# Designing a minibinder for a HIRAN domain-containing protein

The target is a HIRAN domain-containing protein from Bacillota.

Target sequence: MEEKRYFAIVCLNSYFGAKILKPGMNLVLKKEPENEFDAEAIGVYLEPVGKVGYVANSIHTVPRGCCSAGRLYDHFNEQAYGVVRFVLENTAIAEFWEEKPPKSYGQEQELLIIVKSNI

Starting binder sequence: SRKEKKLMSLLVQVEYFVPKARIMVKLAKKEGDRDELEWLKILLEAVRKHLRKAIKEMKKRGISTKKAKKLLKQINEIIKKVEKLLQ

Co-folded model of the target and the binder:
């Protein structure tokens, strides 16, 4: 089993901003090979709102300890996933998943809260 | 144009979002989930802000705002419902 990979989400303010993200949320990653500015562009999507940003892919935007979009590109075909881990003012850090993470990652957190409240 | 494609893509995105947002509000109301209602308000307000910016850009470019304004009305109606539930 390989070491966990992380990525930064950028361009959030061009969509809905960082404040709509919470730790534990599941994200979908989709390649944009037709992107005029970056052939390695990976769009970041949040249900139900849709695209919310991009995976960072420049030396100026990729934080230490995170993989660039270019580093992730060859690890998946059409779709990959993320789980939000840290939310900052203008960016967020998420864990990279090649396959769909358990629905209960974010939902499990909510379910655990509900169960604890009822006990 | 590139900007025009981005504006139309936003309208598709919001159109997809609206019925799902309604379902999520109904579920949060049923479960008495105030934290979810607060998050939905933040999300809806962020969508509204982005849609308003898009409408302004559409006007500058001479693009019809009819569909965008209809979606804005729907978003505003959902926000009012969430605000009432949070009172």
């Amino acid at each position: 089993m390989e070491e966990k990979r992380y990525f930064a989400i950028v361009c959030l303010n061009s969509y809905f901003g960082a404040k709509i993200l919470k730790p534990g949320m599941n994200l979908v990653l989709k390649k944009e090979p037709e992107n005029e500015f970056d052939a390695e562009a990976i769009g970041v999507y949040l249900e139900p709102v849709g695209k919310v940003g991009y995976v960072a892919n420049s030396i100026h935007t990729v934080p230490r300890g995170c993989c660039s979009a270019g580093r992730l590109y060859d690890h998946f075909n059409e779709q990959a996933y993320g789980v939000v881990r840290f939310v900052l003012e203008n960016t967020a850090i998420a864990e990279f998943w090649e396959e769909k993470p358990p629905k209960s990652y974010g939902q499990e957190q909510e379910l655990l809260i509900i169960v604890k409240s009822n006990i | 144009s590139r900007k025009e494609k981005k504006l139309m893509s936003l309208l598709v995105q919001v159109e997809y979002f609206v019925p799902k947002a309604r379902i999520m509000v109904k579920l949060a109301k049923k479960e008495g989930d105030r934290d979810e209602l607060e998050w939905l308000k933040i999300l809806l307000e962020a969508v509204r802000k982005h849609l308003r910016k898009a409408i302004k850009e559409m006007k500058k470019r001479g693009i019809s705002t009819k569909k965008a304004k209809k979606l804005l009305k729907q978003i505003n109606e959902i926000i009012k419902k969430v605000e009432k539930l949070l009172q």

All structures and changes in binding described here are computational predictions, unconfirmed by measurement.

## Helix 2 beside the target's Tyr15 and Phe16

What happens when H50Q replaces a histidine on the binder's helix 2 with glutamine?

Result: The candidate is predicted to bind much more tightly and becomes the baseline, the design on which further substitutions are made. Both side chains hydrogen-bond to the backbone of the target's Tyr15 and lie against its Tyr15 and Phe16. Elsewhere, binder Lys20 gains a salt bridge to target Glu47, and binder Leu43 reaches target Pro48. The flexible amide may let the helices settle better, though the local contacts do not explain so large a gain.

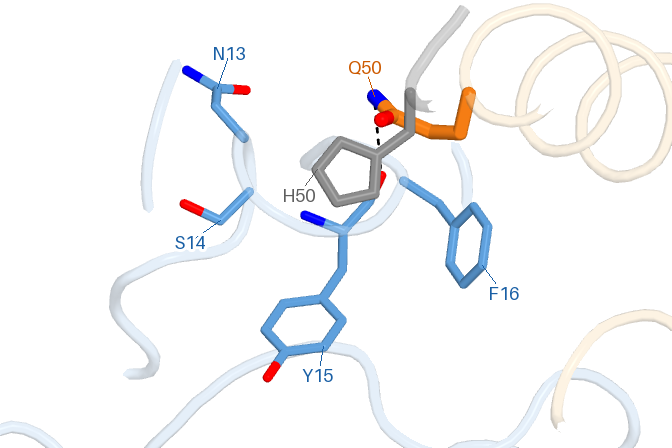
H50Q beside target Asn13, Ser14, Tyr15 and Phe16, with the old side chain gray, the new one orange and target residues blue. Here and below, any dashes link polar atoms that lie close in one sampled model; the text follows the consensus of the predictions, so the two can differ.

How does arginine fare at the same position, in Q50R?

Result: Predicted affinity falls, so Gln50 stays. Arginine still rests on the target's Tyr15 and Phe16 but lacks the backbone hydrogen bond. Binder Leu10 and Gln13 also lose contact with target Phe16, and Gln13 gives up its bond to the backbone of target Lys51. Despite new contacts elsewhere, the longer, charged side chain seems to unsettle this aromatic patch.

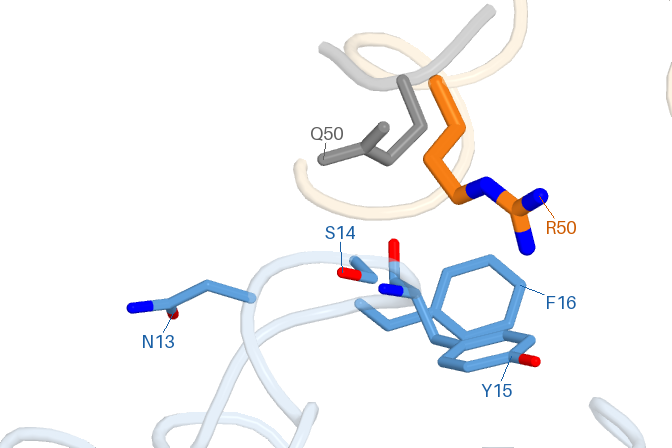
Q50R beside target Asn13, Ser14, Tyr15 and Phe16.

## Along helix 1

What does S9A/Y16N do, removing a hydroxyl and an aromatic ring from the binder's helix 1?

Result: The modelled interaction gets stronger, and both substitutions join the baseline. Neither position holds a steady target contact just before or after the change, so contacts offer no explanation. Alanine generally suits a helix better than serine, but the effects of the two substitutions cannot be separated.

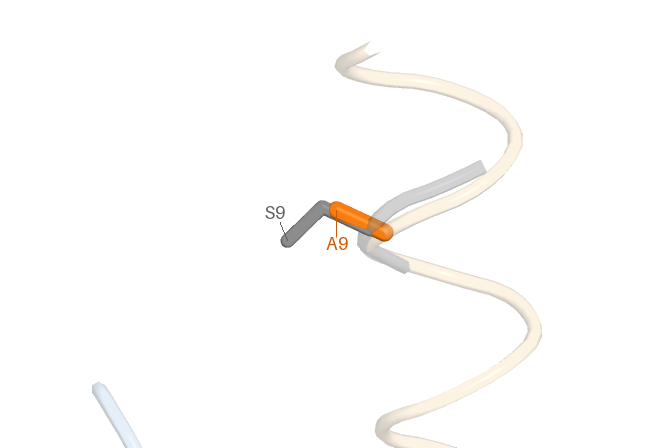
S9A, with no target residue near enough to draw.

Does it matter if I23W/L27V enlarges one nonpolar side chain on helix 1 and shortens another?

Result: Predicted binding is about the same, and the baseline is kept. Old and new side chains alike make no lasting contact with the target, so even tryptophan's broad ring finds no steady partner.

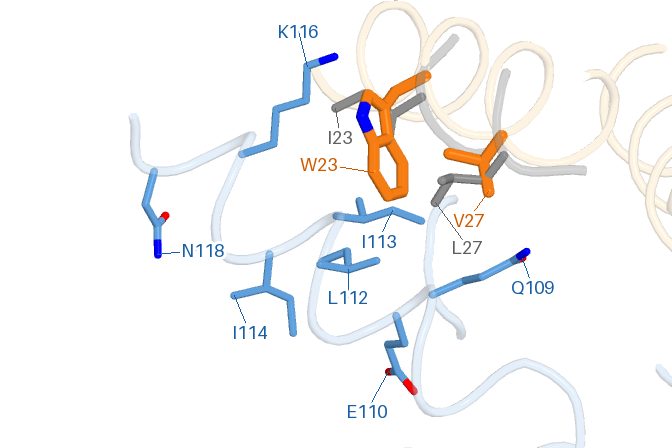
I23W/L27V with target Gln109, Glu110, Leu112, Ile113, Ile114, Lys116 and Asn118.

What follows when K3M removes a positive charge near the start of the binder?

Result: Predicted affinity holds level, and Lys3 is retained. Neither lysine nor methionine engages the target consistently, which probably explains why the charge matters so little.

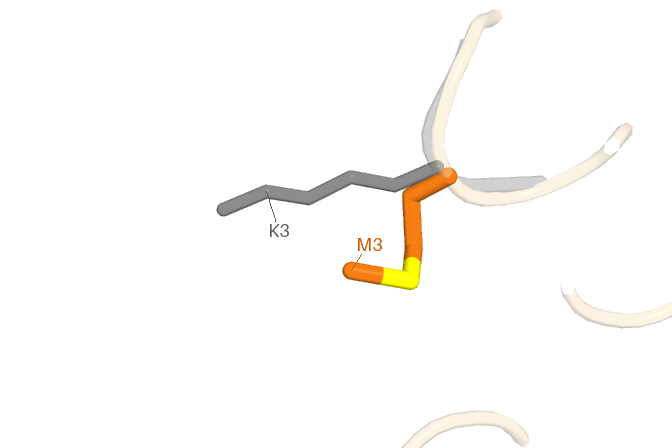
K3M, with no target residue close enough to show.

How does the binder respond to M24S, a change from a long nonpolar side chain to a small polar one?

Result: The substitution is predicted to improve binding and is carried forward with H50Q and S9A/Y16N. Binder Met24 leans on Pro48 in a target loop, whereas serine only grazes it. Reduced contact does not itself explain a gain, but the long methionine may cost more to accommodate than it contributes.

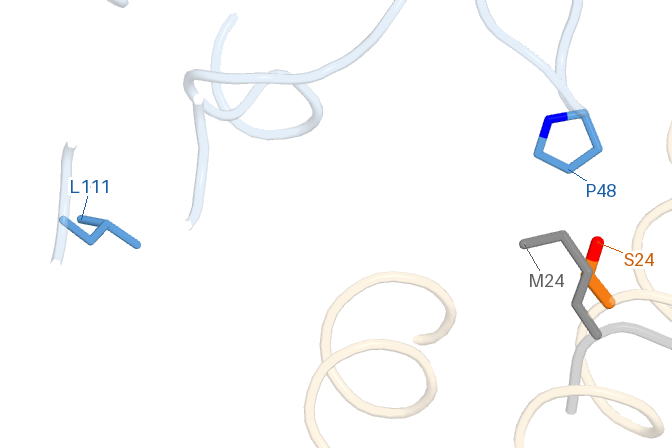
M24S near target Pro48 and Leu111.

What if Q13I puts a branched hydrocarbon in place of an amide midway along helix 1?

Result: Predicted affinity falls sharply, and Gln13 stays. In the baseline, this binder glutamine lies against target Phe16 and hydrogen-bonds to the backbone of the target's strand residues Val49 and Lys51. The candidate cannot be placed reliably on the target, so its contacts are unknown. Isoleucine's side chain cannot form those bonds, a likely cause of the loss.

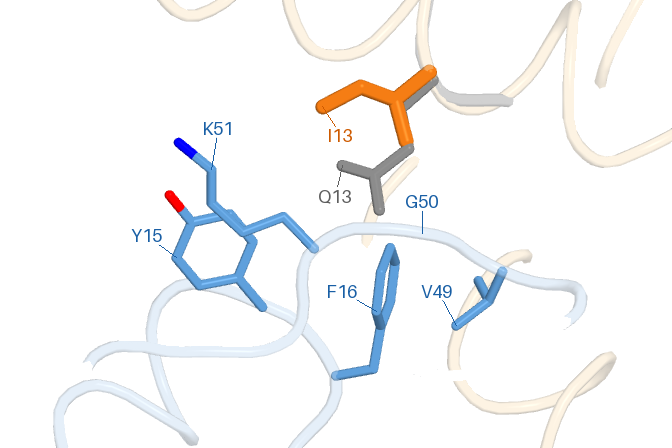
Q13I laid onto the baseline pose, with target Tyr15, Phe16, Val49, Gly50 and Lys51.

## The nonpolar surface from target Phe16 to Pro48 and Val49

What comes of F17D/W39M, which replaces an aromatic residue on each binder helix?

Result: This candidate is predicted to bind far more weakly and is set aside. Binder Phe17 normally covers the target's Pro48 and Val49. Binder Trp39 spans target Lys22, Met25, Leu46 and Pro48 and hydrogen-bonds to the backbone of target Ile20. No dependable bound arrangement emerges for the candidate. A charge against a nonpolar surface and the loss of the tryptophan ring could both contribute.

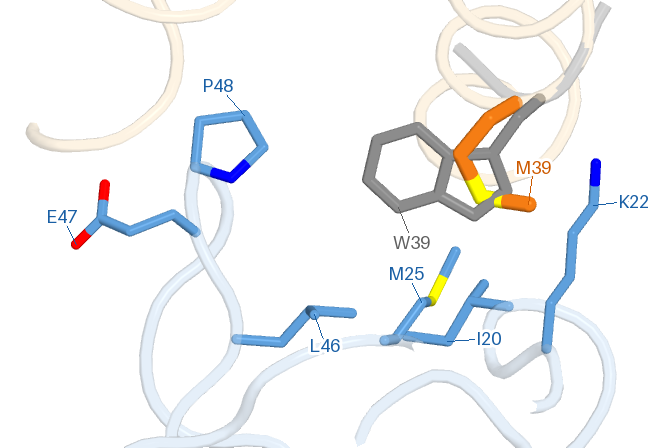
W39M laid onto the baseline pose, with target Ile20, Lys22, Met25, Leu46, Glu47 and Pro48.

And if only the tryptophan changes, to glutamine in W39Q?

Result: The modelled interaction gets weaker, so Trp39 remains. Of the tryptophan's target partners, glutamine keeps only Met25, and the bond to the Ile20 backbone disappears. Nearby binder residues rearrange their contacts, apparently without making up the difference. Glutamine can donate a hydrogen bond, but this site seems to favor a donor built into a large, flat ring.

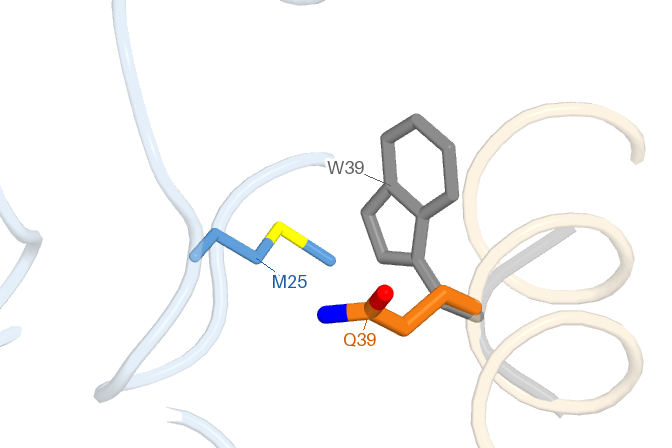
W39Q beside target Met25, with the old binder laid onto the new pose.

How does L43M/A46G play out on neighboring turns of helix 2?

Result: The pair is predicted to impair binding severely and is not kept. Binder Leu43 sits against target Ile20, Pro48 and Val49, while methionine trades Ile20 for the target's Leu46. Binder Ala46 lightly brushes target Phe16, Lys19 and Ile20, and glycine brushes only Phe16. The altered fit may matter, as may glycine's tendency to loosen a helix, but neither substitution can be singled out.

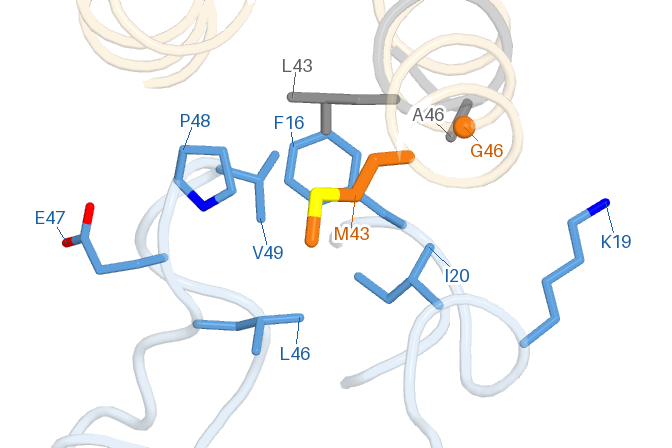
L43M/A46G among target Phe16, Lys19, Ile20, Leu46, Glu47, Pro48 and Val49.

What does F17Y change by adding a hydroxyl to this ring on helix 1?

Result: Predicted affinity drops, and the baseline keeps Phe17. Tyrosine meets the same target residues, Pro48 and Val49, but binder Trp39 and Leu43 both lose touch with that proline. The hydroxyl may need room or water that this nonpolar site cannot easily provide, disturbing its neighbors.

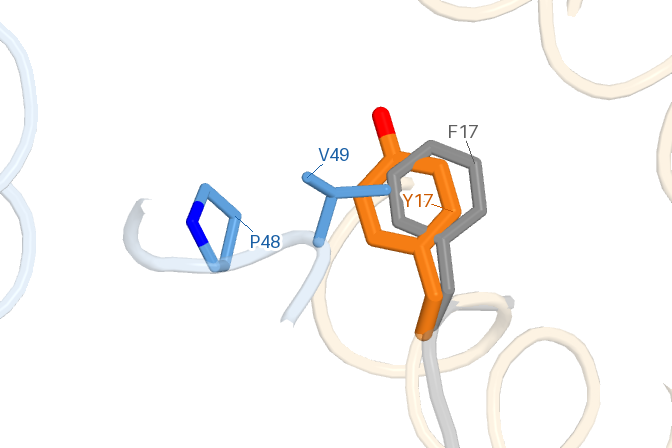
F17Y against target Pro48 and Val49, with the old binder laid onto the new pose.

What is the effect of V47F, which places an aromatic ring on helix 2?

Result: The modelled interaction becomes much weaker, and Val47 stays. This binder valine rests against target Phe16, while the phenylalanine candidate has no trustworthy bound model. Aromatic rings can pair favorably, but here the space that fits valine is probably too small for one.

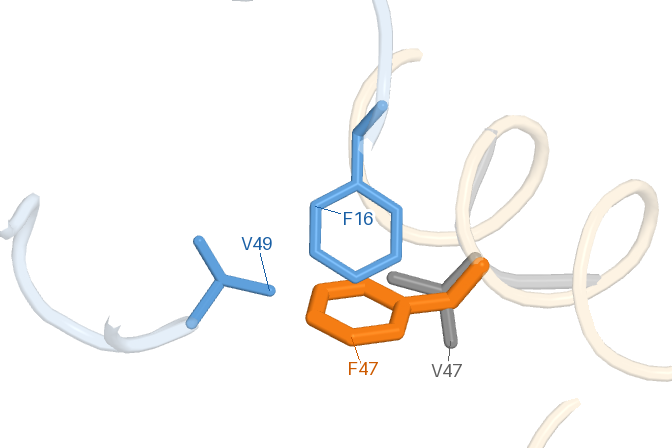
V47F laid onto the baseline pose, with target Phe16 and Val49.

What happens when K20I/I42D removes a charge from helix 1 and adds one to helix 2?

Result: Predicted affinity falls steeply, and neither substitution is adopted. Binder position 20 contacts target Pro48 as either lysine or isoleucine. Binder Ile42 lies along target Lys19, but aspartate only skims the target's Lys19 and Ile20 and forms no salt bridge. Lost packing may be responsible, or the binder may miss its positive charge near target Glu47; the paired change leaves this open.

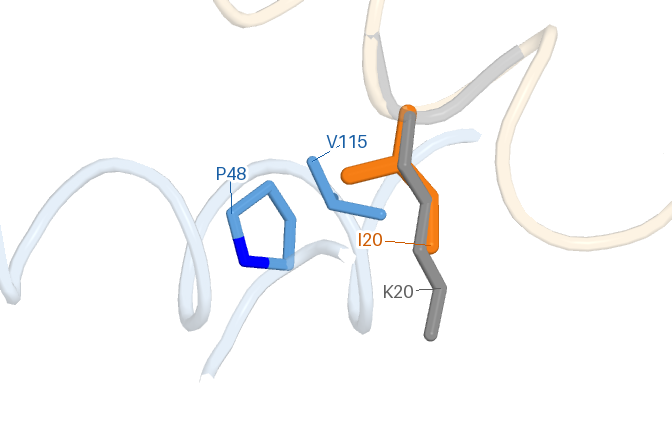
K20I with target Pro48 and Val115, the old binder laid onto the new pose.

## The rim and center of the two-helix face

How does D35N, which neutralizes an acid early in helix 2, affect the design?

Result: The modelled interaction is essentially unchanged, and the baseline stands. Binder Asp35 makes only glancing contact with target Lys22, and asparagine has no steady partner. The opposite charges appear to contribute little.

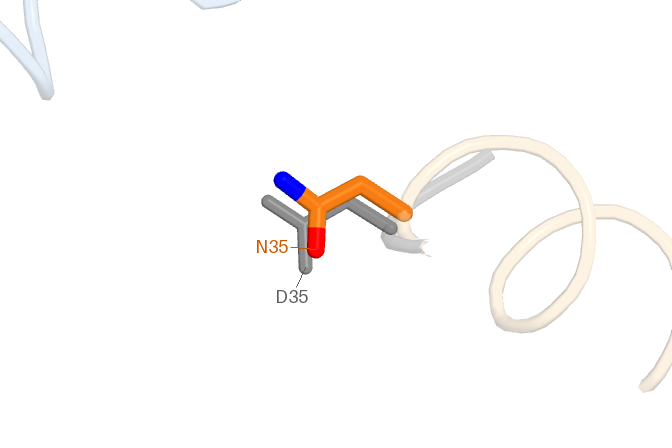
D35N, with no target residue within drawing distance.

What if R2G removes the side chain from the binder's second residue?

Result: The candidate is predicted to bind about as tightly as the baseline, which keeps Arg2. The arginine lies against Phe37 in a target loop, and glycine gives up that contact. A contact at the tip of a helix, where the chain often frays, may be worth little.

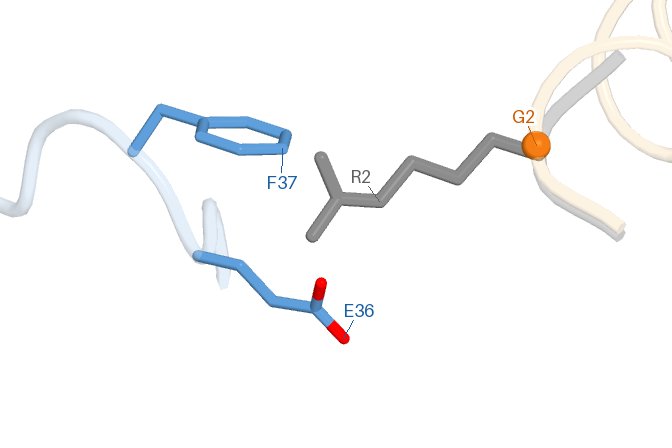
R2G near target Glu36 and Phe37.

Where does Q13D/L43A lead, with a shorter side chain on each helix?

Result: It is predicted to impair binding greatly and is dropped. Binder Asp13 keeps the backbone bond to target Lys51 and touches target Gly50, but loses glutamine's links to the target's Val49 and Phe16. Binder Ala43 scarcely reaches target Ile20 and Val49, which leucine covers along with Pro48. The binder also shifts on the target, plausibly because two central supports are shortened at once, though their separate shares are unknown.

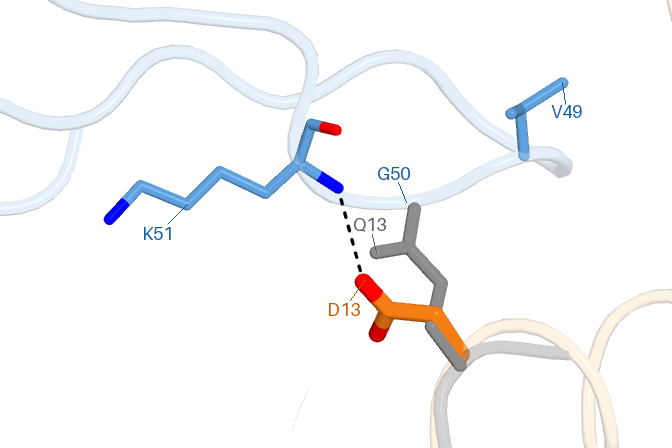
Q13D beside target Val49, Gly50 and Lys51, with the old binder laid onto the new pose.

Does moving a side-chain branch on helix 2, as in I42L, make a difference?

Result: Predicted affinity stays about where it is, and Ile42 is kept. Isoleucine and leucine both rest on target Lys19, suggesting that either shape can supply a nonpolar surface for the lysine's hydrocarbon stem.

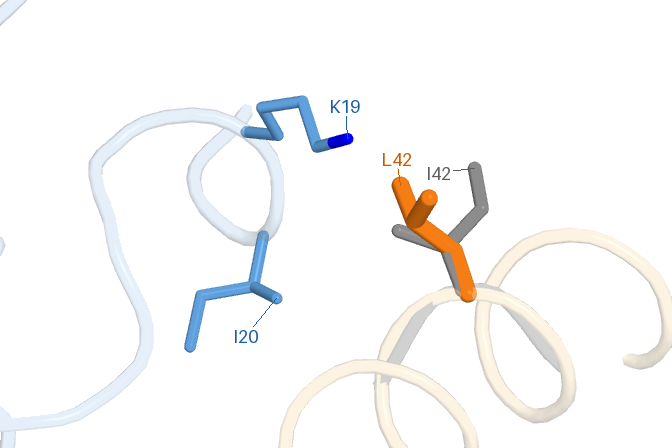
I42L beside target Lys19 and Ile20.

What does a longer side chain do one turn farther along, in A46M?

Result: The candidate is predicted to bind much more weakly, so Ala46 remains. Alanine just brushes the target's Phe16, Lys19 and Ile20, whereas methionine makes fuller contact with Lys19. That added contact does not account for the loss. One inference is that a small residue lets helix 2 sit close to the target.

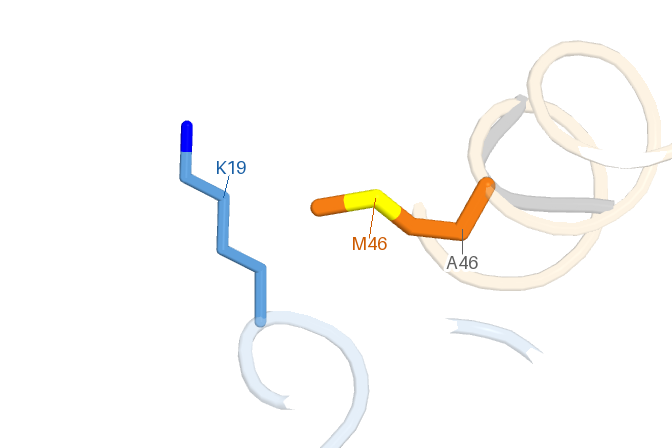
A46M beside target Lys19, with the old binder laid onto the new pose.

How does a charge reversal on helix 1, K6E, turn out?

Result: Predicted binding shows no clear change, and the baseline keeps Lys6. The binder's lysine only grazes target Ser14 and glutamate makes no persistent contact, so the sign of the charge seems unimportant here.

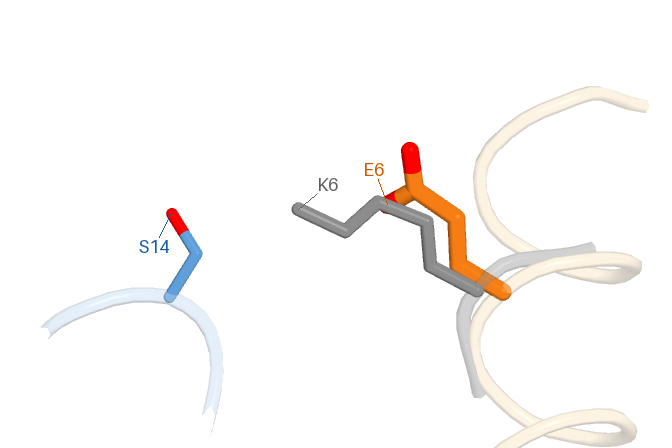
K6E near target Ser14.

## The whole interface

The best design overall carries S9A/Y16N/M24S/H50Q and is predicted to bind far more tightly than the starting binder, with a confidently modelled interface.

Final binder sequence: SRKEKKLMALLVQVENFVPKARISVKLAKKEGDRDELEWLKILLEAVRKQLRKAIKEMKKRGISTKKAKKLLKQINEIIKKVEKLLQ

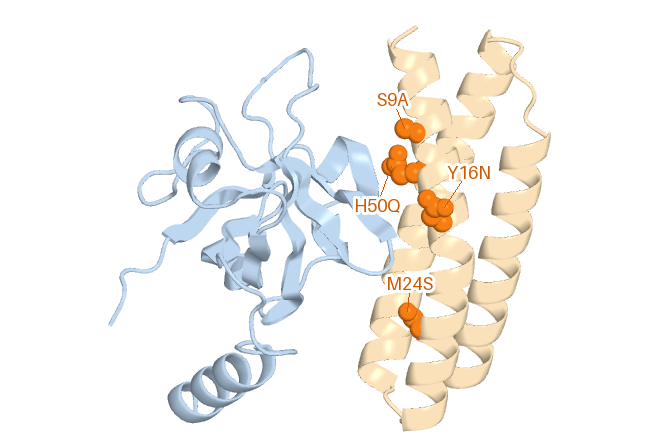
The final complex, with the target pale blue, the binder pale orange and side chains that differ from the start shown as orange spheres.

The predictions favor a binder that covers the target's Phe16, Ile20, Pro48 and Val49 with closely fitted nonpolar side chains. On the binder, that means phenylalanine at 17, tryptophan at 39 and compact valine at 47. Leucine at 43 also appears important, although it is changed only in pairs. Binder position 42 accepts isoleucine or leucine against target Lys19, and small residues are favored at 24 and 46.

Two binder glutamines supply the preferred polar chemistry. Gln13 hydrogen-bonds to the target backbone at Val49 and Lys51. Gln50 lies against target Tyr15 and Phe16, though its earlier backbone bond is absent from the final model. Binder positions 2, 3, 6, 23, 27 and 35 tolerate the substitutions tried with little predicted effect.

The predictions argue against extra bulk at binder positions 46 and 47, a nonpolar residue at 13, a ring hydroxyl at 17, loss of the ring at 39 and arginine at 50. Candidates with aspartate at 13, 17 or 42 are also strongly disfavored, though each carries a second substitution. At the center of this interface, the models favor uncharged side chains sized to the space available.